# A nanobody against a Woesearchaeota phosphohydrolase

Our target is a phosphohydrolase from Candidatus Woesearchaeota.

Target sequence: MDPIKIIQKYYRKDSKEYKIILEHSKLVAKKALEIAEKLEKKGIKLDKKFIKEAAMLHDIGCIKTNSKSVGRGKEHYVKHGILGREILEKENLPKHALVAERHIGVGIKKEQTKKLGLPKRDMLPTTIEEEIVCYADLFYSKKDDKETTLEEIRKEVKTWSKNCLDRFENMVKKFE

Starting nanobody, numbered sequentially rather than by an antibody scheme: EVQLVESGGGLVQAGGSLRLSCVASGISIKNKAFAWYRQPPGNERDWVATIDGSYTSYADSVKGRFTVSRDNAKNTLYLQMNSLEPEDTATYYCWDILREIWGQGTLVTVSS

Predicted starting complex, target first:
Amino acid sequence: MDPIKIIQKYYRKDSKEYKIILEHSKLVAKKALEIAEKLEKKGIKLDKKFIKEAAMLHDIGCIKTNSKSVGRGKEHYVKHGILGREILEKENLPKHALVAERHIGVGIKKEQTKKLGLPKRDMLPTTIEEEIVCYADLFYSKKDDKETTLEEIRKEVKTWSKNCLDRFENMVKKFE
Amino acid sequence: EVQLVESGGGLVQAGGSLRLSCVASGISIKNKAFAWYRQPPGNERDWVATIDGSYTSYADSVKGRFTVSRDNAKNTLYLQMNSLEPEDTATYYCWDILREIWGQGTLVTVSS
């Protein structure tokens, strides 16, 4: 499927929102595919077409949020994952929808989802493809095209919680 | 070997109801993500509903009429279809979202 055509259903092609989301999603997709290539050389079977598509679509829900840079809706930015899931299910992409819900940070456990005003359920990547997209996303902010270093990410994740740091370090072991 | 087997399809009059079953073997359905799809004659497969733990969601065309559920003891997923319309005529499939495993399908025909 062409993820750009799906993004264009929700984002006007001449908008700043579209430019920011498209550029960010392309960087994340490139990083995710680089990780996938390295893993395949180690004999791990991966669906690279799915990884590319999921990475391109992971932030589609941002349009429904109140973010001044990437949104035109009224929902809090923290909801962009669940809103993306809803969009992608309606686009006949329930597998990609799981990535959208589960990509935030290093995943969000149900104890924290309730505190953030999200539905009380785990929103954690559960497959290697979901983890690759979640991990790749950590390296790029929507503010520029610069790749964040591993040590900068580690510092940030450490401020979130011990559980987040543990999940991050497990991803580092799998993907670095 | 993981297998999904749908049943419960058939011919029903418009306004009627059917309950479809999807029996899983080789995997526990507990807390896993599954979807129902349907393929109308001569068309592509369309998403109908998702069940993922306690989360459920539905396509707009079936919302309020269809309900997805599971029985962990029987390792079975259900799709309860009420107020059926001729446009609901399709082969219905259950799908293990993450393993990408399809059942063989069960045909539902809704006559006017």
């Amino acid at each position: 499927m062409d993820p750009i055509k799906i993004i264009q259903k929700y984002y006007r092609k001449d908008s700043k929102e579209y430019k920011i989301i498209l550029e960010h999603s392309k960087l994340v997709a490139k990083k995710a595919l680089e990780i996938a290539e390295k893993l395949e050389k180690k004999g791990i079977k991966l669906d690279k077409k799915f990884i590319k598509e999921a990475a391109m679509l992971h932030d589609i829900g941002c349009i429904k949020t109140n973010s001044k840079s990437v949104g035109r809706g009224k929902e809090h930015y923290v909801k962009h994952g669940i809103l993306g899931r809803e969009i992608l299910e309606k686009e006949n992409l329930p597998k990609h929808a799981l990535v959208a819900e589960r990509h935030i940070g290093v995943g969000i456990k149900k104890e924290q989802t309730k505190k953030l005003g999200l539905p009380k359920r785990d929103m954690l990547p559960t497959t290697i493809e979901e983890e690759i997209v979640c991990y790749a996303d950590l390296f790029y902010s929507k503010k520029d095209d610069k790749e964040t270093t591993l040590e900068e990410i580690r510092k940030e994740v450490k401020t979130w919680s011990k559980n987040c740091l543990d999940r991050f370090e497990n991803m580092v072991k799998k993907f670095e | 070997e993981v297998q999904l087997v749908e049943s419960g399809g058939g011919l029903v009059q418009a306004g009627g109801s059917l309950r479809l079953s999807c029996v899983a073997s080789g995997i526990s359905i507990k807390n896993k993500a599954f979807a129902w799809y349907r393929q109308p004659p001569g068309n592509e497969r369309d998403w109908v509903a998702t069940i993922d733990g306690s989360y459920t969601s539905y396509a707009d065309s079936v919302k309020g009429r269809f309900t997805v559920s599971r029985d962990n003891a029987k390792n079975t997923l259900y799709l309860q279809m009420n107020s059926l319309e001729p446009e609901d005529t399709a082969t219905y499939y259950c799908w293990d979202i993450l393993r990408e495993i399809w059942g063989q399908g069960t045909l539902v025909t809704v006559s006017s």

Every structure and outcome here comes from computational prediction, not from measurement.

## CDR2 and CDR3

We begin with S57N and E100W. In the nanobody's CDR2, S57 hydrogen-bonds to target E89. In CDR3, E100 forms a salt bridge with target K95 but sits near the like-charged target D47. With the starting design as reference, predicted affinity decreases sharply. The variant has no reliable placement on the target, and we cannot divide the blame between the substitutions.

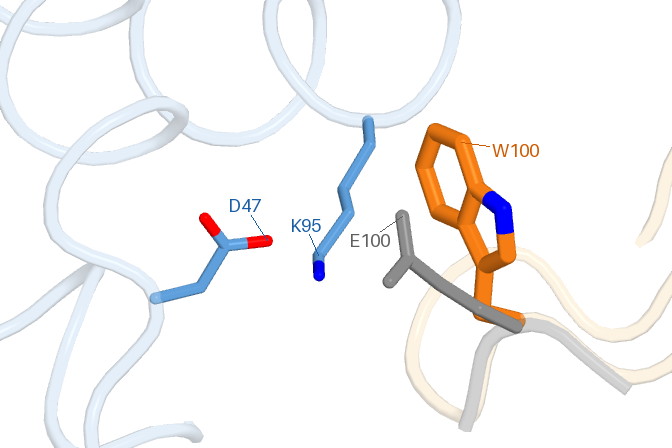
E100W beside target D47 and K95, with the old side chain gray, the new one orange and target residues blue. Throughout, dashed lines are the polar contacts of just the one model drawn; the discussion ignores those that don't recur across predictions.

Next, L98R joins E100R. The binder's L98 rests against the target's own L98 and T127, while E100 pairs with target K95. This variant is predicted to perform far worse than the incumbent, our best design so far. No dependable complex emerges. Long, positive side chains may be unwelcome near target K95 and R102.

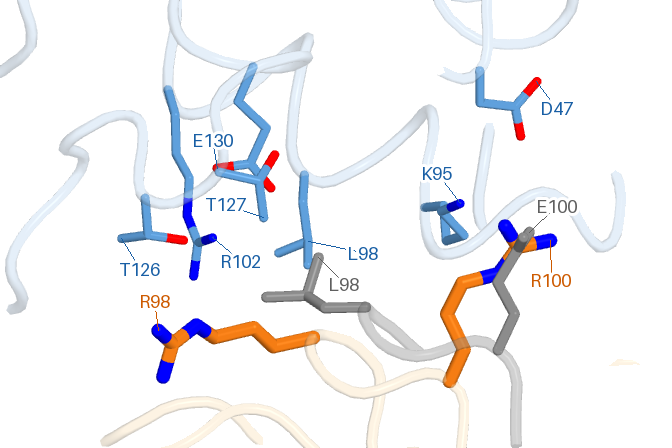
L98R and E100R with target D47, K95, L98, R102, T126, T127 and E130.

Now take S57P alone, at the serine that bonds to target E89. With it installed, we expect a much inferior binder. Its position is unresolved. Proline lacks the hydroxyl and constrains the backbone, and either could matter.

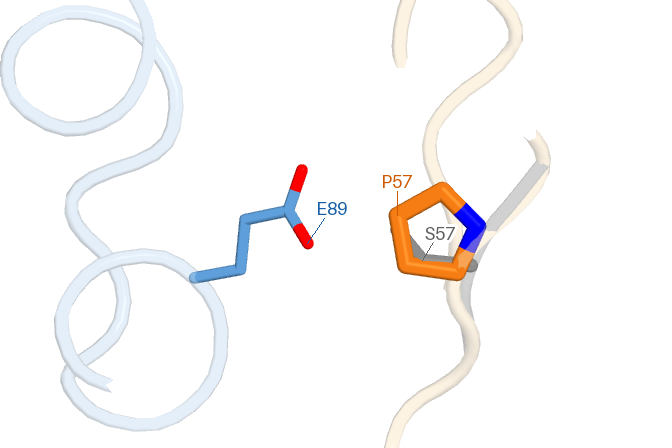
S57P near target E89, with the variant laid onto the earlier design's pose.

The following step pairs Y55D with E100Q. Y55, in CDR2, lies against target R85, E89 and R121 and hydrogen-bonds to E89; E100 supplies the bridge to K95. On the prediction, I'd call this pair a heavy loser. It finds no convincing fit. Losing the ring and putting an acid near target E89 could both hurt, though E100Q clouds the attribution.

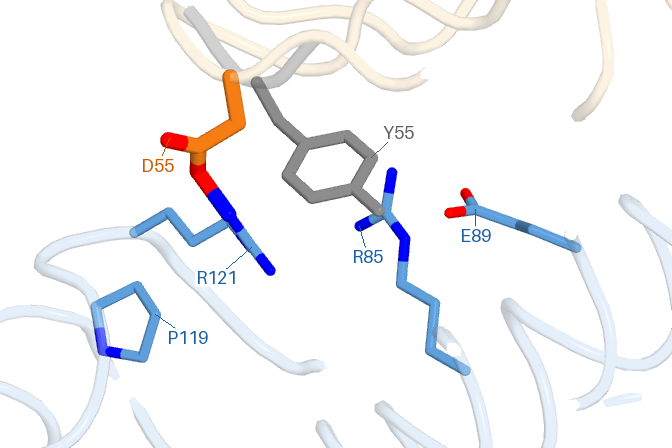
Y55D with target R85, E89, P119 and R121.

Consider I97V, in CDR3, where the isoleucine nestles against target P94, K95 and L98. Modelled affinity falls far below the incumbent's, and the binding arrangement becomes uncertain. Valine is only one carbon smaller, which suggests that this patch needs closely matched nonpolar packing.

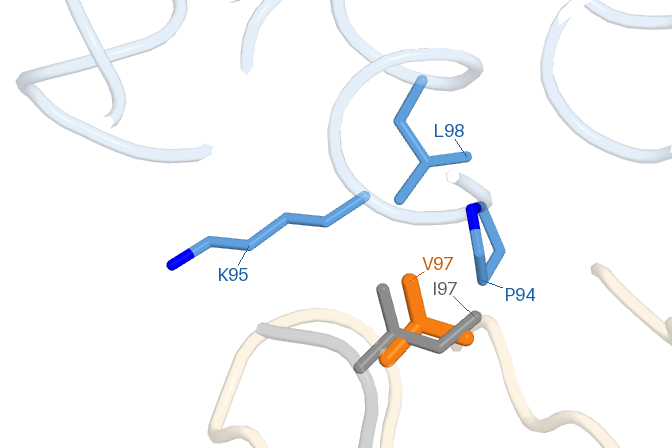
I97V with target P94, K95 and L98.

Here are R99N and E100N together. The binder's R99 has no consistent partner on the target, whereas E100 has K95. The variant performs much worse than the incumbent in the prediction, with no trustworthy placement. The lost salt bridge may contribute, or R99 may support the loop; the contacts do not settle it.

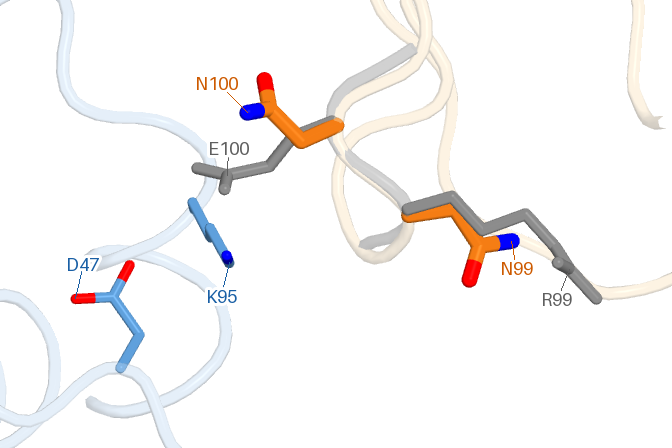
R99N and E100N with target D47 and K95.

With L98Y, we replace the leucine that touches target L98 and T127. The result is expected to be a far weaker binder. Its docking is unclear, but since arginine also appeared in a poor variant, I suspect there is little room for a large side chain here.

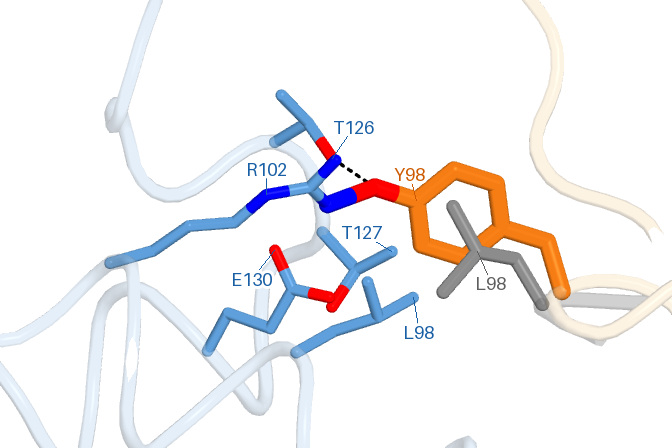
L98Y with target L98, R102, T126, T127 and E130.

Then comes Y55S, at the tyrosine spanning target R85, E89 and R121. I'd call it a predicted loser, by a wide margin. No secure fit appears. Serine keeps a hydroxyl, but presumably cannot match the ring's reach or packing surface.

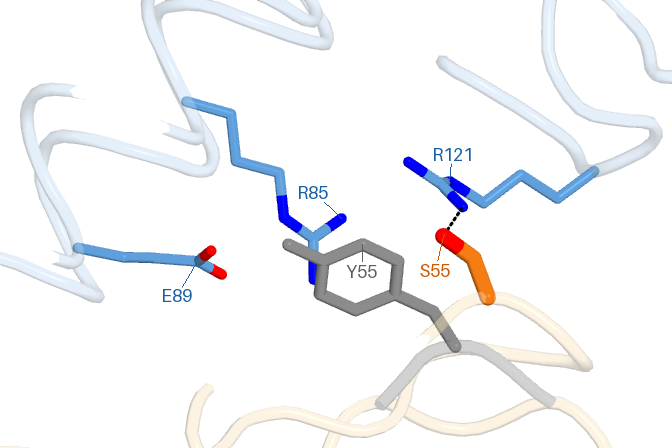
Y55S with target R85, E89 and R121.

S57K exchanges the serine bonded to target E89 for a lysine. Computed affinity drops steeply from the incumbent's, leaving no well-defined complex. Opposite charges are evidently no guarantee. Taken with asparagine and proline, this suggests that serine's small size and hydrogen-bond geometry suit the site.

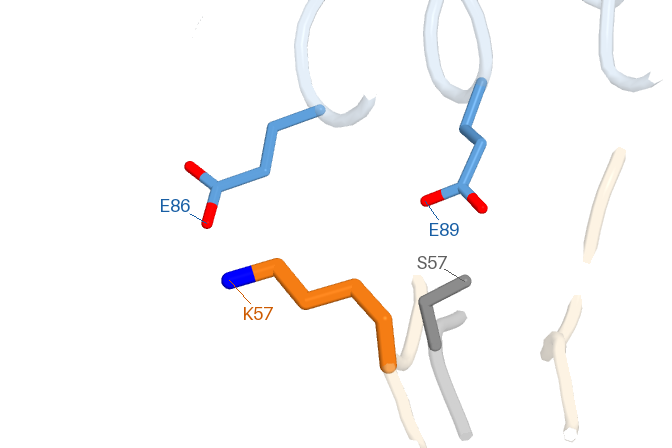
S57K with target E86 and E89.

Now S57P and I97V come together, altering the bond to target E89 and the packing against target P94, K95 and L98. The variant is predicted to fare far worse than the incumbent, which is still the starting design. It cannot be placed with confidence. Each substitution hurt alone, and neither appears to compensate for the other.

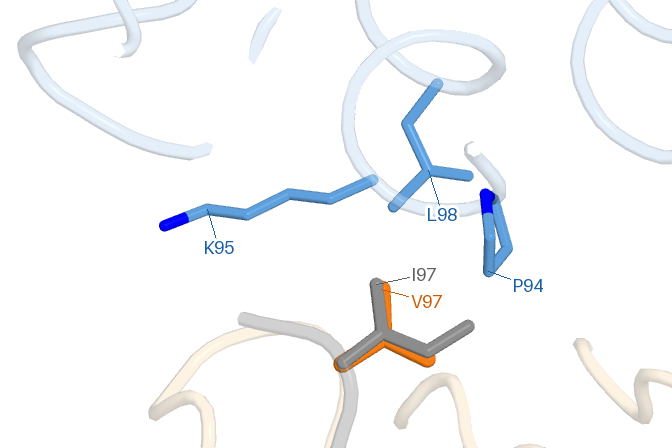
I97V with target P94, K95 and L98, the variant laid onto the earlier design's pose.

We turn to L98N, again at the leucine resting on target L98 and T127. With it installed, the nanobody is predicted to be a superior binder, and it becomes the incumbent. N98 keeps the contact with T127 and hydrogen-bonds to target R102, T126 and E130. Asparagine is close to leucine in size, but its amide both donates and accepts hydrogen bonds. It probably satisfies these polar neighbours without the bulk of arginine or tyrosine.

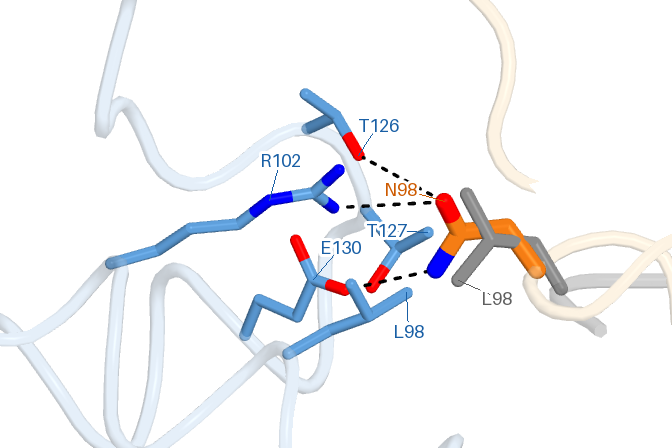
L98N with target L98, R102, T126, T127 and E130.

Carrying L98N forward, we add I97L and E100N. I97 touches target P94, K95 and L98, and E100 still pairs with K95. I'd call the combination a loser for predicted binding. L97 keeps P94 and L98 but loses K95, which N100 only grazes. The binder's N98 also loses its bond to target R102. A looser hold on K95 may shift the loop, though we cannot say which substitution is responsible.

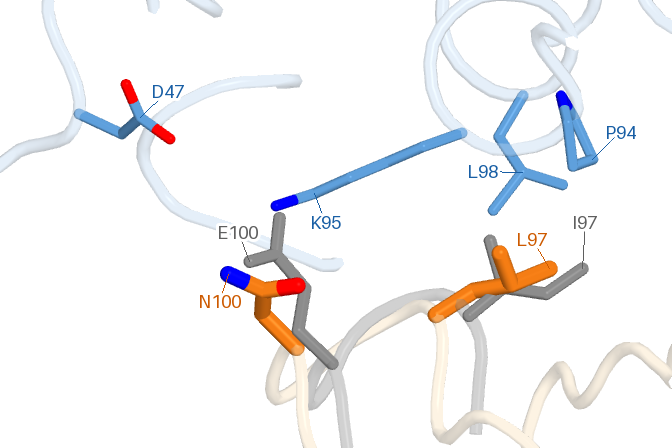
I97L and E100N with target D47, P94, K95 and L98.

## CDR2 and the target's charged patch

Our next step is D52Y with Y55F. The binder's D52 forms salt bridges with target R85 and R102, despite the nearby acid E101. Y55 packs against target R85, E89 and R121 and bonds to E89. Relative to the L98N incumbent, predicted affinity decreases greatly, and the placement is unreliable. The pair removes both the acid that meets the arginines and the tyrosine hydroxyl; either loss could be costly.

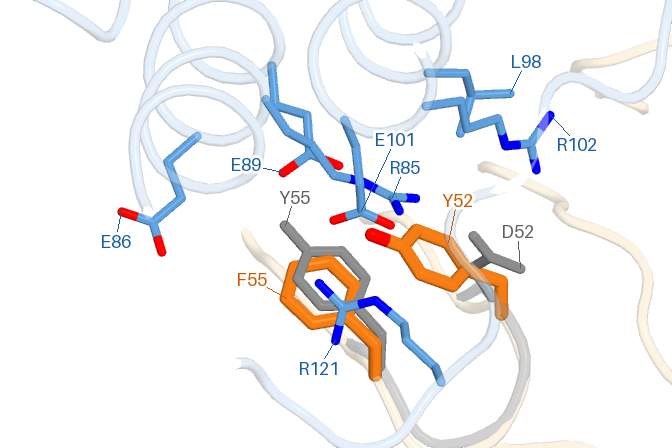
D52Y and Y55F near target R85, E89, E101, R102 and R121, with the variant laid onto the earlier design's pose.

D52L and Y55Q address the same positions, the acid facing target R85 and R102 and the ring beside target E89. This variant is expected to perform far worse than the incumbent. Again there is no credible complex. Leucine cannot form salt bridges and glutamine has no aromatic face, both plausible costs that this step cannot separate.

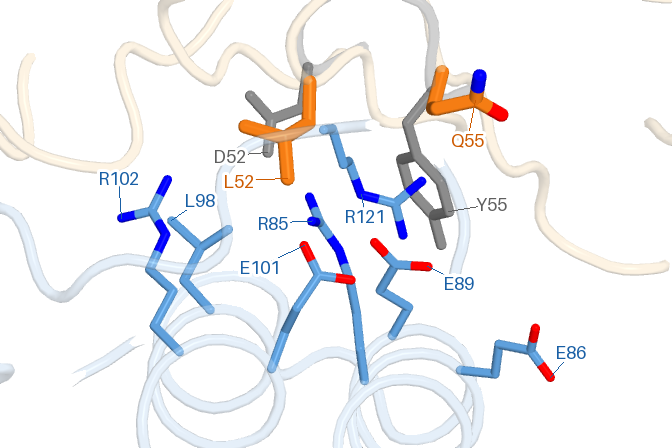
D52L and Y55Q near target R85, E89, E101, R102 and R121, with the variant laid onto the earlier design's pose.

Now Y55D appears without a companion, replacing the incumbent's ring against target R85, E89 and R121. The prediction is for a much inferior binder, with no settled fit. So this substitution is damaging by itself. The arginines might attract an aspartate, but apparently not enough to offset the lost packing and possible repulsion from target E89.

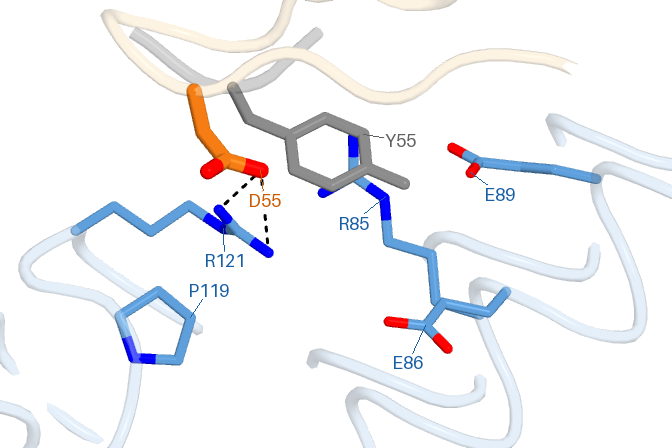
Y55D with target R85, E86, E89, P119 and R121.

## CDR3 beside target P94 and K95

We combine W95E and E100S on the L98N incumbent. The binder's W95 lies against target P94, and E100 bridges to target K95 while sitting near D47. I'd call this pair a winner for predicted binding, and both substitutions are kept. The binder's E95 makes no consistent target contact, while S100 hydrogen-bonds to K95. Serine may retain that partner while relieving repulsion from D47. The contacts do not explain any benefit from W95E, and neither substitution can claim the credit alone.

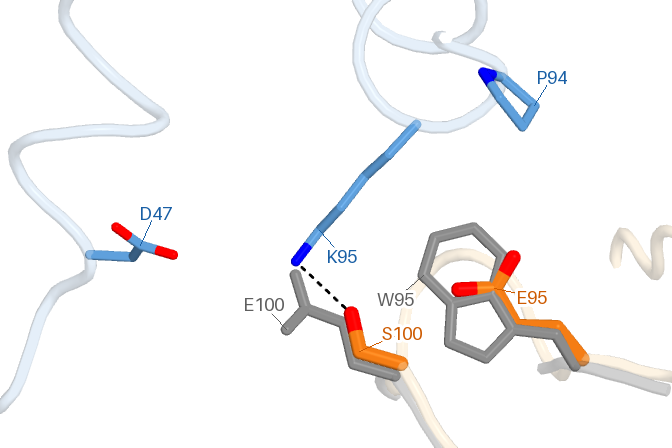
W95E and E100S with target D47, P94 and K95.

## The whole interface

The best design carries W95E, L98N and E100S. It is predicted to bind far better than the start, although its modelled interface is only moderately confident.

Final sequence: EVQLVESGGGLVQAGGSLRLSCVASGISIKNKAFAWYRQPPGNERDWVATIDGSYTSYADSVKGRFTVSRDNAKNTLYLQMNSLEPEDTATYYCEDINRSIWGQGTLVTVSS

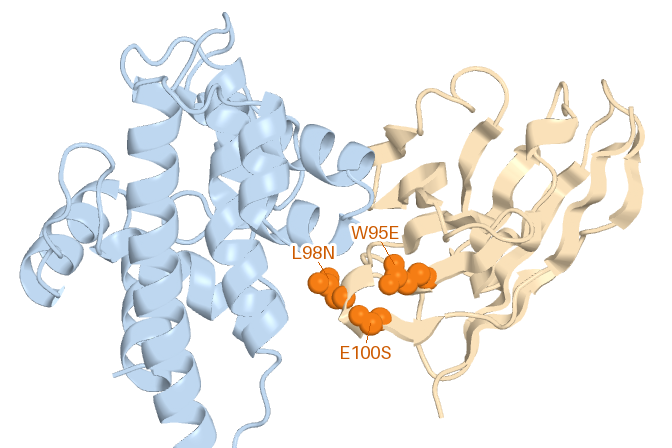
The final complex, with the target pale blue, the binder pale orange and side chains that differ from the start as orange spheres.

So what does this target want? In CDR2, the predictions favor tyrosine at 55 against target R85, E89 and R121, and serine at 57 bonding to E89. They also support keeping aspartate at 52, which retains its salt bridge to target R85, though it was never changed alone.

In CDR3, they favor isoleucine at 97 against target P94, K95 and L98, and a compact amide at 98, which in the final model bonds to target R102 and E130. At 100, serine bonding to target K95 is favored in the company of W95E. The framework adds untested support: binder A33 touches target L98, Y37 and W47 meet P94, and R45 and W47 make backbone hydrogen bonds with N92.

The predictions argue against removing the ring at 55, putting proline or lysine at 57, shortening 97, or adding bulk at 98. Charge complementarity alone does not appear to make up for a side chain of the wrong size or shape.